# Side-chain replacements in a minibinder against CyaY

The target was the iron donor protein CyaY from Alphaproteobacteria.

Target sequence: MKDNLKNIAQKTLDDFFSLIEENYEEFDVDFEEEVLKFEKDDQIYILSFHEPTSQIWLSSPISGAHHFELKDKNNSKSWFSTRDLKLNLYDLILNEINK

Starting minibinder: MSSRRSRRRDRDRRILRLILQMYEEGFEYYQELLEELENSGASEGEIAAVRRIIRAIEKWMRRYAEELAAV

This is the structural model for those sequences.
Amino acid sequence: MKDNLKNIAQKTLDDFFSLIEENYEEFDVDFEEEVLKFEKDDQIYILSFHEPTSQIWLSSPISGAHHFELKDKNNSKSWFSTRDLKLNLYDLILNEINK
Amino acid sequence: MSSRRSRRRDRDRRILRLILQMYEEGFEYYQELLEELENSGASEGEIAAVRRIIRAIEKWMRRYAEELAAV
Repeated sequence: MKDNLKNIAQKTLDDFFSLIEENYEEFDVDFEEEVLKFEKDDQIYILSFHEPTSQIWLSSPISGAHHFELKDKNNSKSWFSTRDLKLNLYDLILNEINK
Repeated sequence: MSSRRSRRRDRDRRILRLILQMYEEGFEYYQELLEELENSGASEGEIAAVRRIIRAIEKWMRRYAEELAAV
């Protein structure tokens, strides 16, 4: 079960790496040592999987630190904030970088 | 302004500081959770699990702090 969550998180980070590299040319993107980083100007986003909590941890230059848990909703798995159940990882990042 | 190598070291320091801030937020979050569990009479197992998470966070904070000092 834990290995499955790590694999899902790694795929999520890989998908973000591809999304940013392919669609957001203004960002420099880097994925080393299981830490995904993408940067524009002085703004840097950092994502990593934190095994002890089984969460994706995010540092946003706009909104600060976030912790996301994998949730099963309507036969779909998505990463949601531990502090705000409506806040989806994908939506938060895309809404911030598309501005 | 800065040389390429100097700019890379500055970037590495910024990244490590941001990672440490992320872990500090996690540390505070789980310390608050531990306090709540202890005050509500949670099981010894629940309390031990949260203590293990806190220890793991402290370990990684030390490793990142050491890495930052070495940049």

Every structure and every change in binding described here was predicted by computation, and none was measured.

1. Y30I replaced a tyrosine in the binder's first helix that lay against the target's Thr53 and hydrogen-bonded to its Gln55. The variant ranked worse than the starting design and was dropped. It could not be placed reliably on the target, but a branched hydrocarbon with no hydrogen-bonding group was probably a poor match for these polar neighbors.

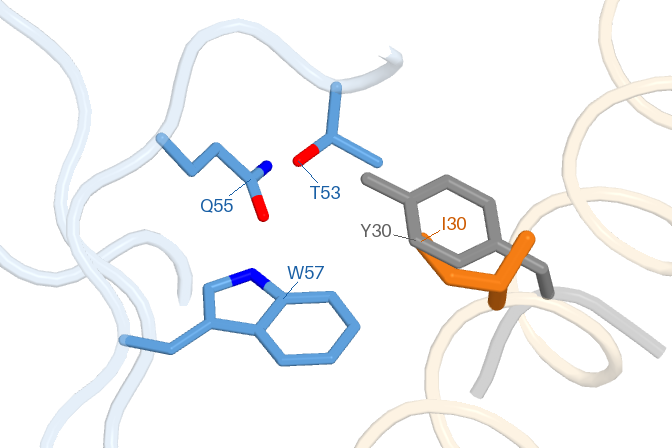
Y30I beside the target's Thr53, Gln55 and Trp57, with the old side chain in gray, the new one in orange and target residues in blue. The close-ups each come from a single predicted structure, whose polar contacts are dashed; a bond that most other predictions lack is treated as absent in the text.

2. Y30H exchanged the same tyrosine for a smaller polar ring. Predicted affinity was far higher, and this became the running best. His30 only grazed the target's Thr53 and Gln55. Elsewhere, binder Met22 reached target Ile46, while binder Ile19 and Ala56 lost touch with target Ile46 and Pro52, respectively. The contacts do not readily explain so large a gain, though a compact polar residue may have let the helix settle more comfortably.

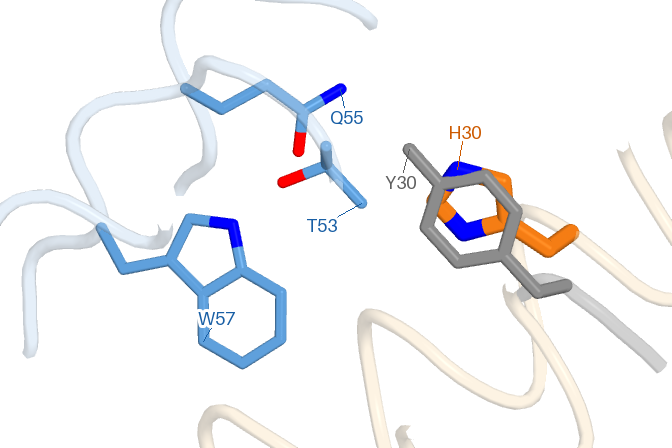
Y30H with the target's Thr53, Gln55 and Trp57.

3. R9E/M22T/H30N changed three positions in the first helix. Arg9 had no lasting contact with the target, and His30 only its light ones. Met22 lay across the target's Ile46, Trp57, Leu58 and Ser59, with a backbone hydrogen bond to its His67. The combination came out far behind in the prediction. Thr22 kept that bond but otherwise rested only on target Ala65, Asn30 brushed Thr53, and Glu9 stayed clear. Losing the methionine's reach across the strands was the likeliest cost.

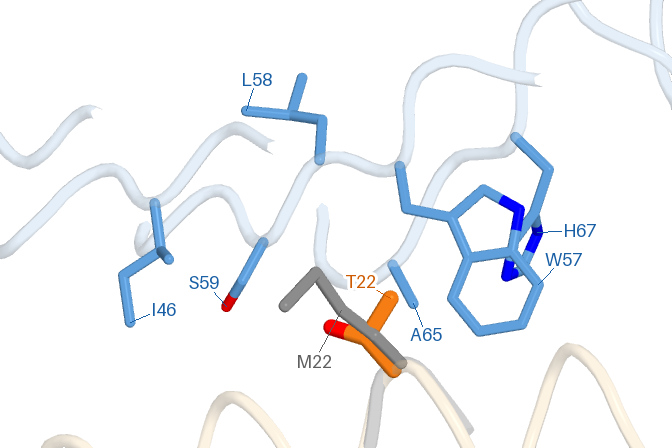
M22T with the target's Ile46, Trp57, Leu58, Ser59, Ala65 and His67.

4. M22I/E25L/E32M altered that methionine along with two glutamates. Both formed salt bridges with the target's Arg83, and Glu25 also leaned on its Ala65 and His67. The result was a far poorer predicted binder, with no dependable position on the target. Removing both of Arg83's acidic partners while shortening residue 22 offered several plausible causes, which could not be separated.

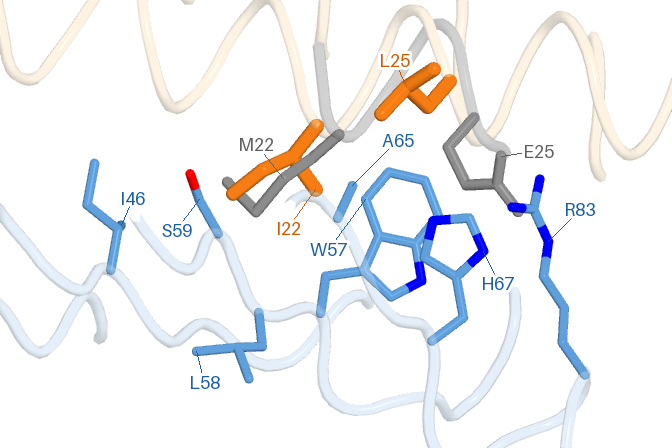
M22I and E25L with the target's Ile46, Trp57, Leu58, Ser59, Ala65, His67 and Arg83.

5. M22T, on its own, shortened the side chain that spanned the target's Ile46, Trp57, Leu58 and Ser59. It was predicted to weaken binding greatly, and the model gave no trustworthy complex. In this background the design apparently depended on methionine's long, flexible chain, and this replacement could have accounted for the loss in trial 3.

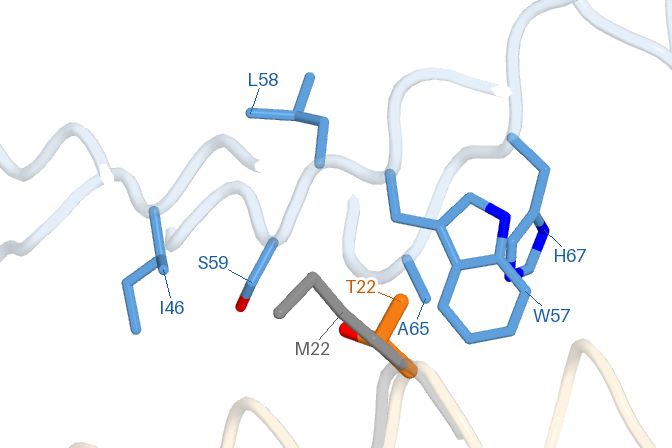
M22T on its own, with the target's Ile46, Trp57, Leu58, Ser59, Ala65 and His67.

6. Y23H replaced a tyrosine that rested on the target's His50 and Trp57. Predicted affinity was essentially unchanged, so the running best stood. His23 kept the contact with Trp57 but not with His50, and binder Ala56 returned to target Pro52. A smaller ring seemed sufficient to cover the tryptophan.

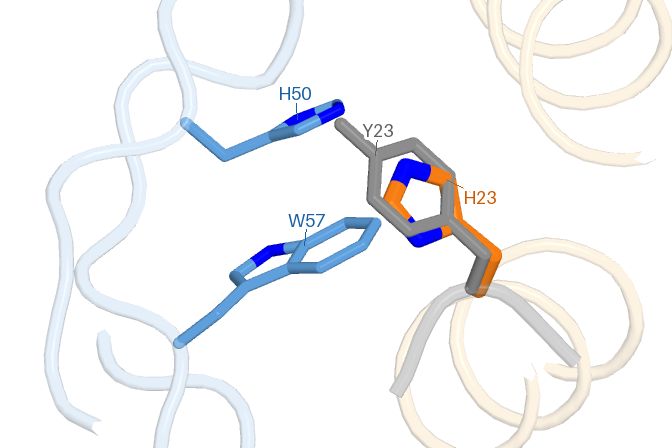
Y23H with the target's His50 and Trp57.

7. D10A/M22T/W60E combined the shortening of Met22 with replacements at Asp10 in the first helix and Trp60 in the second, neither of which touched the target consistently. This design came out far ahead in the prediction, and all three replacements were carried forward. Glu60 hydrogen-bonded to the target's His50, while Ala10 made no contact. Thr22 sat against target Trp57, Ala65 and His67, keeping its backbone bond. Binder Ile15 and Ile19 gained contact with target Ile46, and Ala56 with Pro52, although binder Glu25 let go of His67 and Arg83. Since M22T alone had been very costly, one or both of its companions must have changed the balance. The new bond made Glu60 the more obvious candidate, but alanine also favors helix formation, and neither was tested alone.

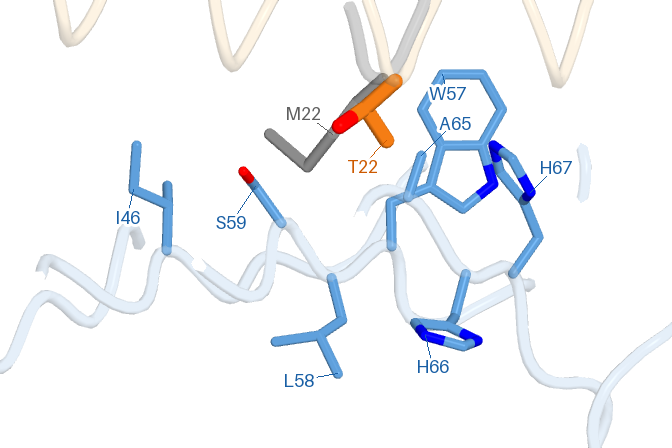
M22T with the target's Ile46, Trp57, Leu58, Ser59, Ala65, His66 and His67.

8. L18Y put an aromatic ring in place of a leucine that touched the target's Ile46. The variant ranked level with the running best and was not kept. Tyr18 covered target Ile44 as well as Ile46, so there was evidently room for it, but the wider contact brought no predicted benefit.

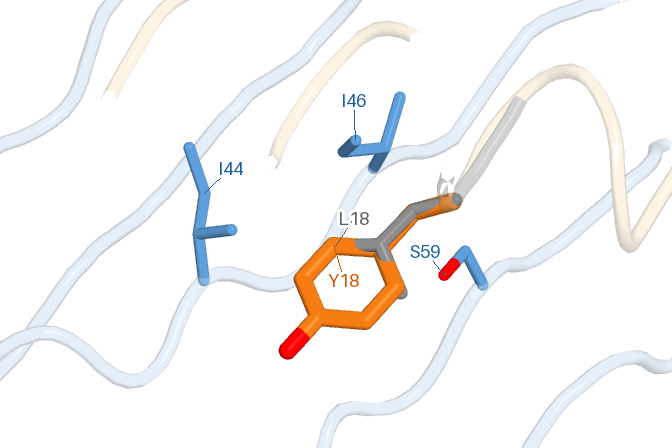
L18Y with the target's Ile44, Ile46 and Ser59.

9. I15T/Y23R/E60V involved three interface residues. Ile15 nestled against the target's Lys37, Ile44 and Ile46, Tyr23 lay on its His50 and Trp57, and Glu60 bonded to His50. Predicted affinity fell sharply, and the binder's placement became uncertain. A hydrophobic contact had been made polar, a ring exchanged for a charge and a hydrogen-bonding group removed, and any of these could have mattered.

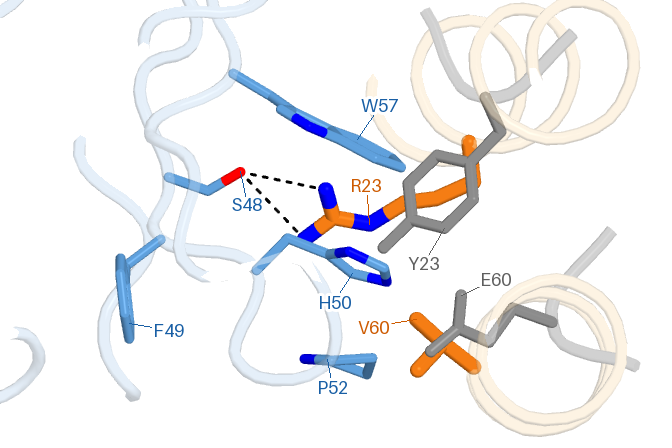
Y23R and E60V with the target's Ser48, Phe49, His50, Pro52 and Trp57.

10. R11H/L18M/I57V changed Arg11, which formed a salt bridge with the target's Glu39, Leu18 on its Ile46, and Ile57 on its His50 and Trp57. The prediction hardly moved, and the running best was retained. His11 hydrogen-bonded to Glu39 and touched Ile44. Met18 reached Ile44, Ser59 and Pro61, with a backbone bond to Ser59, while Val57 held only Trp57. Binder Thr22 also bonded to target Ser59, and binder Arg14 lost its salt bridge with Glu39. The new contacts may simply have offset the lost ones.

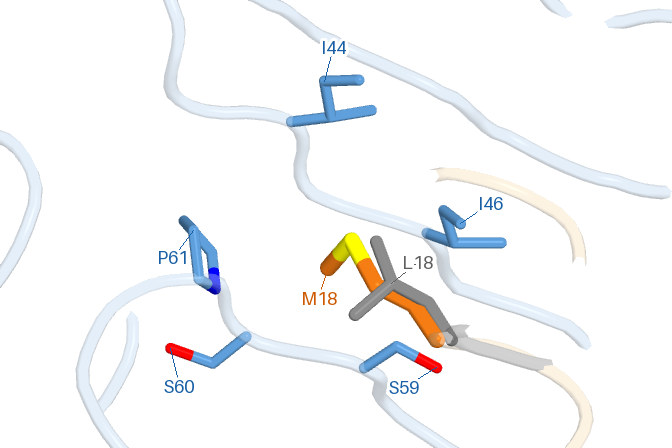
L18M with the target's Ile44, Ile46, Ser59, Ser60 and Pro61.

11. Q21R/E25T/Y29F altered Gln21, which skimmed the target's Ala65, Glu25, which rested on it, and Tyr29, which lay against its Thr82 and Arg83. The design ranked far worse. Yet Arg21 and Phe29 kept their predecessors' contacts, and Thr25 stayed on Ala65 while adding a hydrogen bond to His67 and a backbone bond to Arg83. The contacts therefore did not explain the loss. Removing an acid and adding a base near the target's Arg83 may have been electrostatically unfavorable.

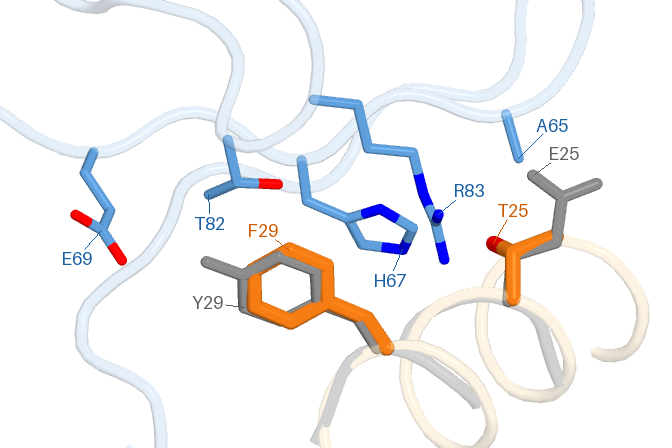
E25T and Y29F with the target's Ala65, His67, Glu69, Thr82 and Arg83.

12. L18G removed the side chain that touched the target's Ile46. It was about as good a predicted binder as the running best and was not adopted. Gly18 made a backbone hydrogen bond to target Ser59, binder Thr22 shifted from His67 toward Ser59, and binder Arg14 found a salt bridge with target Asp42. The second helix lost its contacts from Ala56 to Pro52 and from Ile57 to His50. With both tyrosine and glycine tolerated, the side chain at position 18 seemed to contribute little that could not be made up elsewhere.

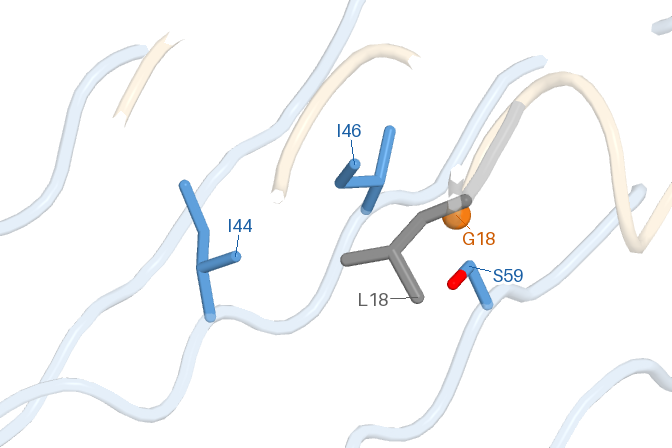
L18G with the target's Ile44, Ile46 and Ser59.

13. R14Y/E32N/I57V replaced the salt-bridging residues Arg14 and Glu32, partners of the target's Glu39 and Arg83, and trimmed Ile57 over its His50 and Trp57. Together they were predicted to weaken binding substantially. Tyr14 lay on Ile44, Asn32 made no lasting contact and Val57 kept only Trp57, although binder Glu25 picked up Arg83. Because I57V had been tolerated in trial 10, suspicion fell mainly on the two lost charges.

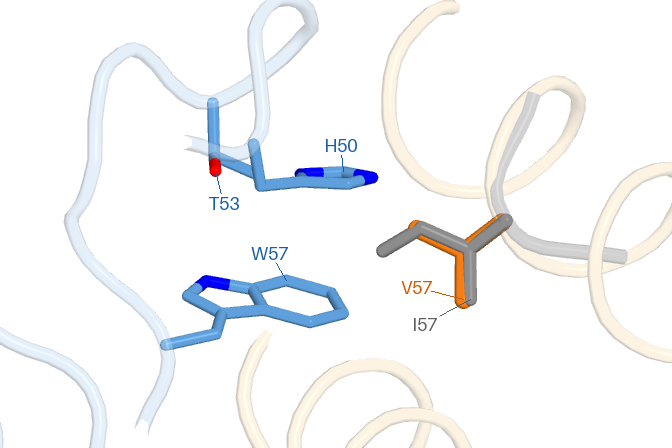
I57V with the target's His50, Thr53 and Trp57.

14. Y23W/E32Y/I57Q changed Tyr23 and Ile57, both lying on the target's His50 and Trp57, and Glu32, paired with its Arg83. This variant finished far behind in the prediction, without a convincing bound arrangement. A bulkier ring and a polar amide may have spoiled the fit around Trp57, though the missing acid at position 32 was also a possible cause.

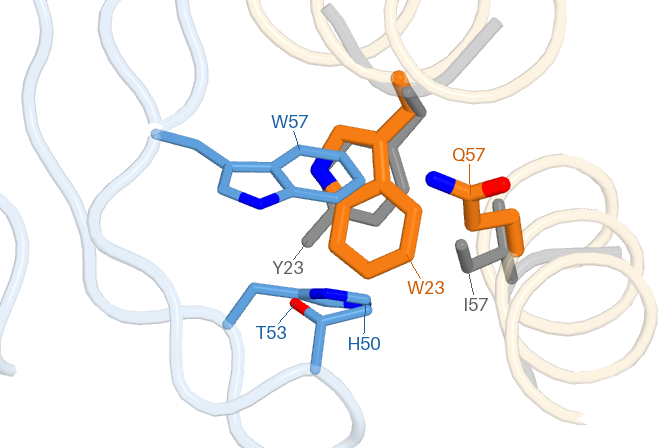
Y23W and I57Q with the target's His50, Thr53 and Trp57.

15. I15L/L18V/E60D made conservative replacements at Ile15, on the target's Lys37, Ile44 and Ile46, at Leu18, also on Ile46, and at Glu60, bonded to its His50. Predicted affinity was much lower, and no reliable complex emerged. Given the tolerance at position 18, the altered branching at 15 or the shorter reach of aspartate at 60 seemed more likely causes, although valine is also a weaker helix former than leucine.

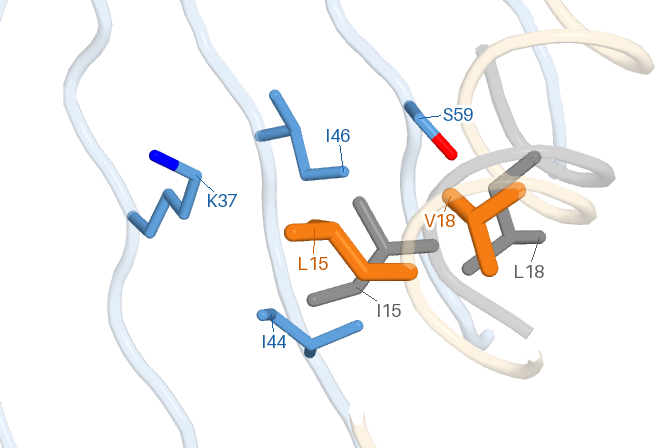
I15L and L18V with the target's Lys37, Ile44, Ile46 and Ser59.

16. E25Q/I53V/E60I replaced Glu25 on the target's Ala65, Ile53 on its Thr53 and Glu60 at its His50. The design ranked far below the running best, and its position on the target was unresolved. Like valine and aspartate before it, isoleucine at 60 had accompanied a large loss. That suggested a need for glutamate's length and polarity together, but other replacements were present each time.

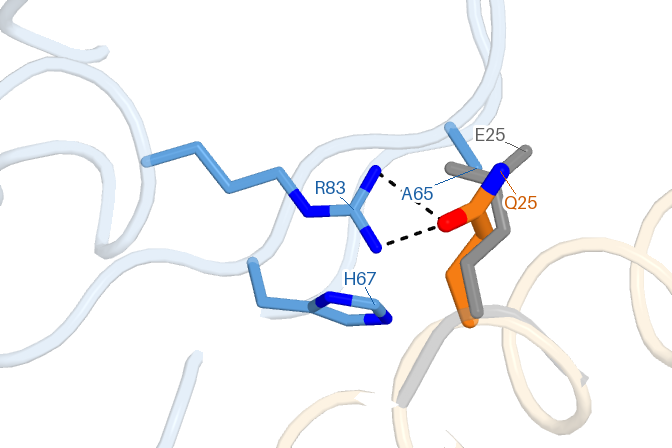
E25Q with the target's Ala65, His67 and Arg83.

17. G26N added a side chain to a glycine whose backbone hydrogen-bonded to the target's His67. This single replacement gave a far poorer predicted binder that could not be docked with any certainty. The helix probably approached the target too closely here to leave room for asparagine.

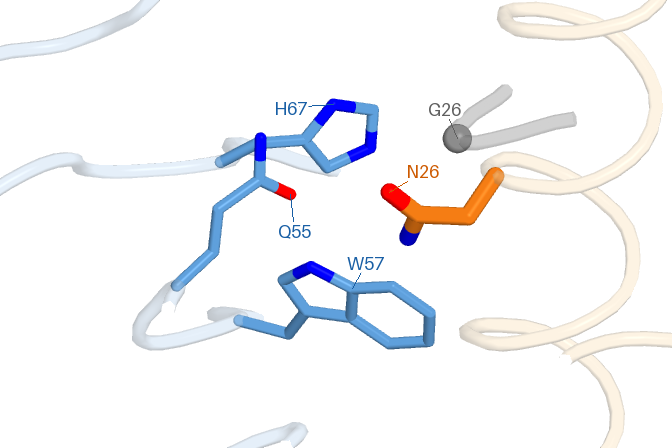
G26N with the target's Gln55, Trp57 and His67.

18. Y23H/E28D/H30N shortened or lightened three residues: Tyr23 on the target's His50 and Trp57, Glu28 at the fringe of its Arg83, and His30, which now rested on its Thr53. The combination was predicted to strengthen binding and became the running best. His23 kept Trp57, while Asp28 and Asn30 only brushed Arg83 and Thr53. Binder Glu25 regained target His67 and its salt bridge with Arg83, Glu60 now lay against His50, and Ile19 left Ile46. Smaller side chains may have allowed the two glutamates to seat better. No single replacement could be credited, and Y23H alone had been neutral in an earlier background.

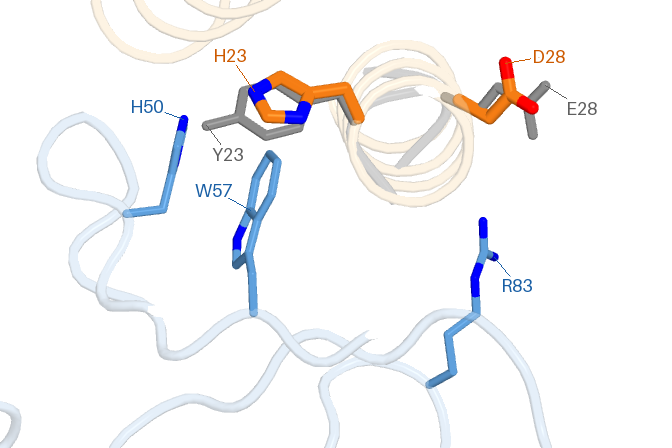
Y23H and E28D with the target's His50, Trp57 and Arg83.

19. Q21F replaced a glutamine that made only glancing contact with the target's Ala65. Predicted affinity stayed about the same, and the replacement was not kept. Phe21 settled onto Ala65. Binder Arg14 traded its salt bridge with target Glu39 for a bond to the backbone of Asp42, and binder Glu25 lost its packing on His67 while gaining a backbone bond to Arg83. Covering so small a side chain at the edge of the site apparently offered little.

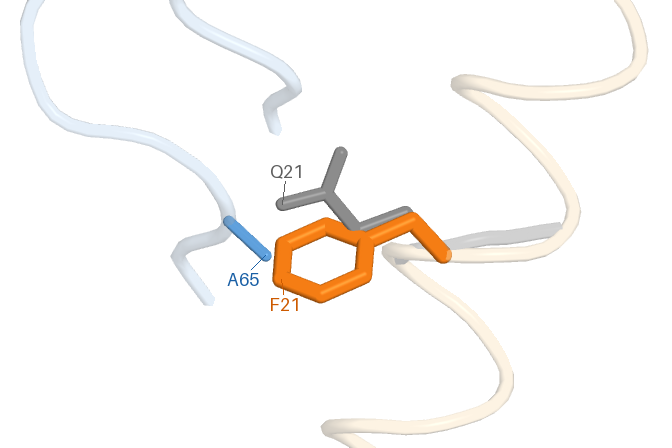
Q21F with the target's Ala65.

The best design overall came from trial 18 and differed from the start by D10A/M22T/Y23H/E28D/Y30N/W60E. It ranked far better than the starting design, and its interface was predicted with confidence.

Final sequence: MSSRRSRRRARDRRILRLILQTHEEGFDYNQELLEELENSGASEGEIAAVRRIIRAIEKEMRRYAEELAAV

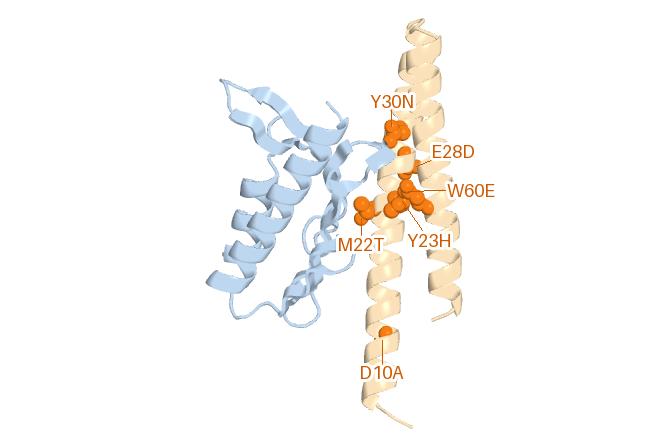
The whole final complex, with the target in pale blue, the binder in pale orange and the side chains that differ from the start as orange spheres.

Against this target, the predictions favored a close-lying first helix with nonpolar contacts along the strands and complementary charges at either end. The best design placed binder Ile15 on the target's Lys37, Ile44 and Ile46, and covered target Trp57 with Thr22, His23 and Ile57. The backbones of binder Thr22 and Gly26 bonded to target His67. Binder Arg11 and Arg14 paired with target Glu39, while Glu25 and Glu32 paired with Arg83, against which Tyr29 also rested. On the second helix, Ile53 and Ala56 met the target's Thr53 and Pro52, and Glu60 reached its His50.

The clearest predicted preferences were for glycine at binder position 26 and a compact polar residue at 30. Position 23 accepted tyrosine or histidine, position 18 took very different sizes, and extra contact at 21 gained nothing. Position 22 favored methionine over threonine until D10A and W60E were present. The predictions argued against asparagine at 26, isoleucine at 30 and shortening Met22 in isolation. Less directly, because the evidence came from combined replacements, they also favored keeping Ile15, Glu60 and the acids facing the target's Arg83.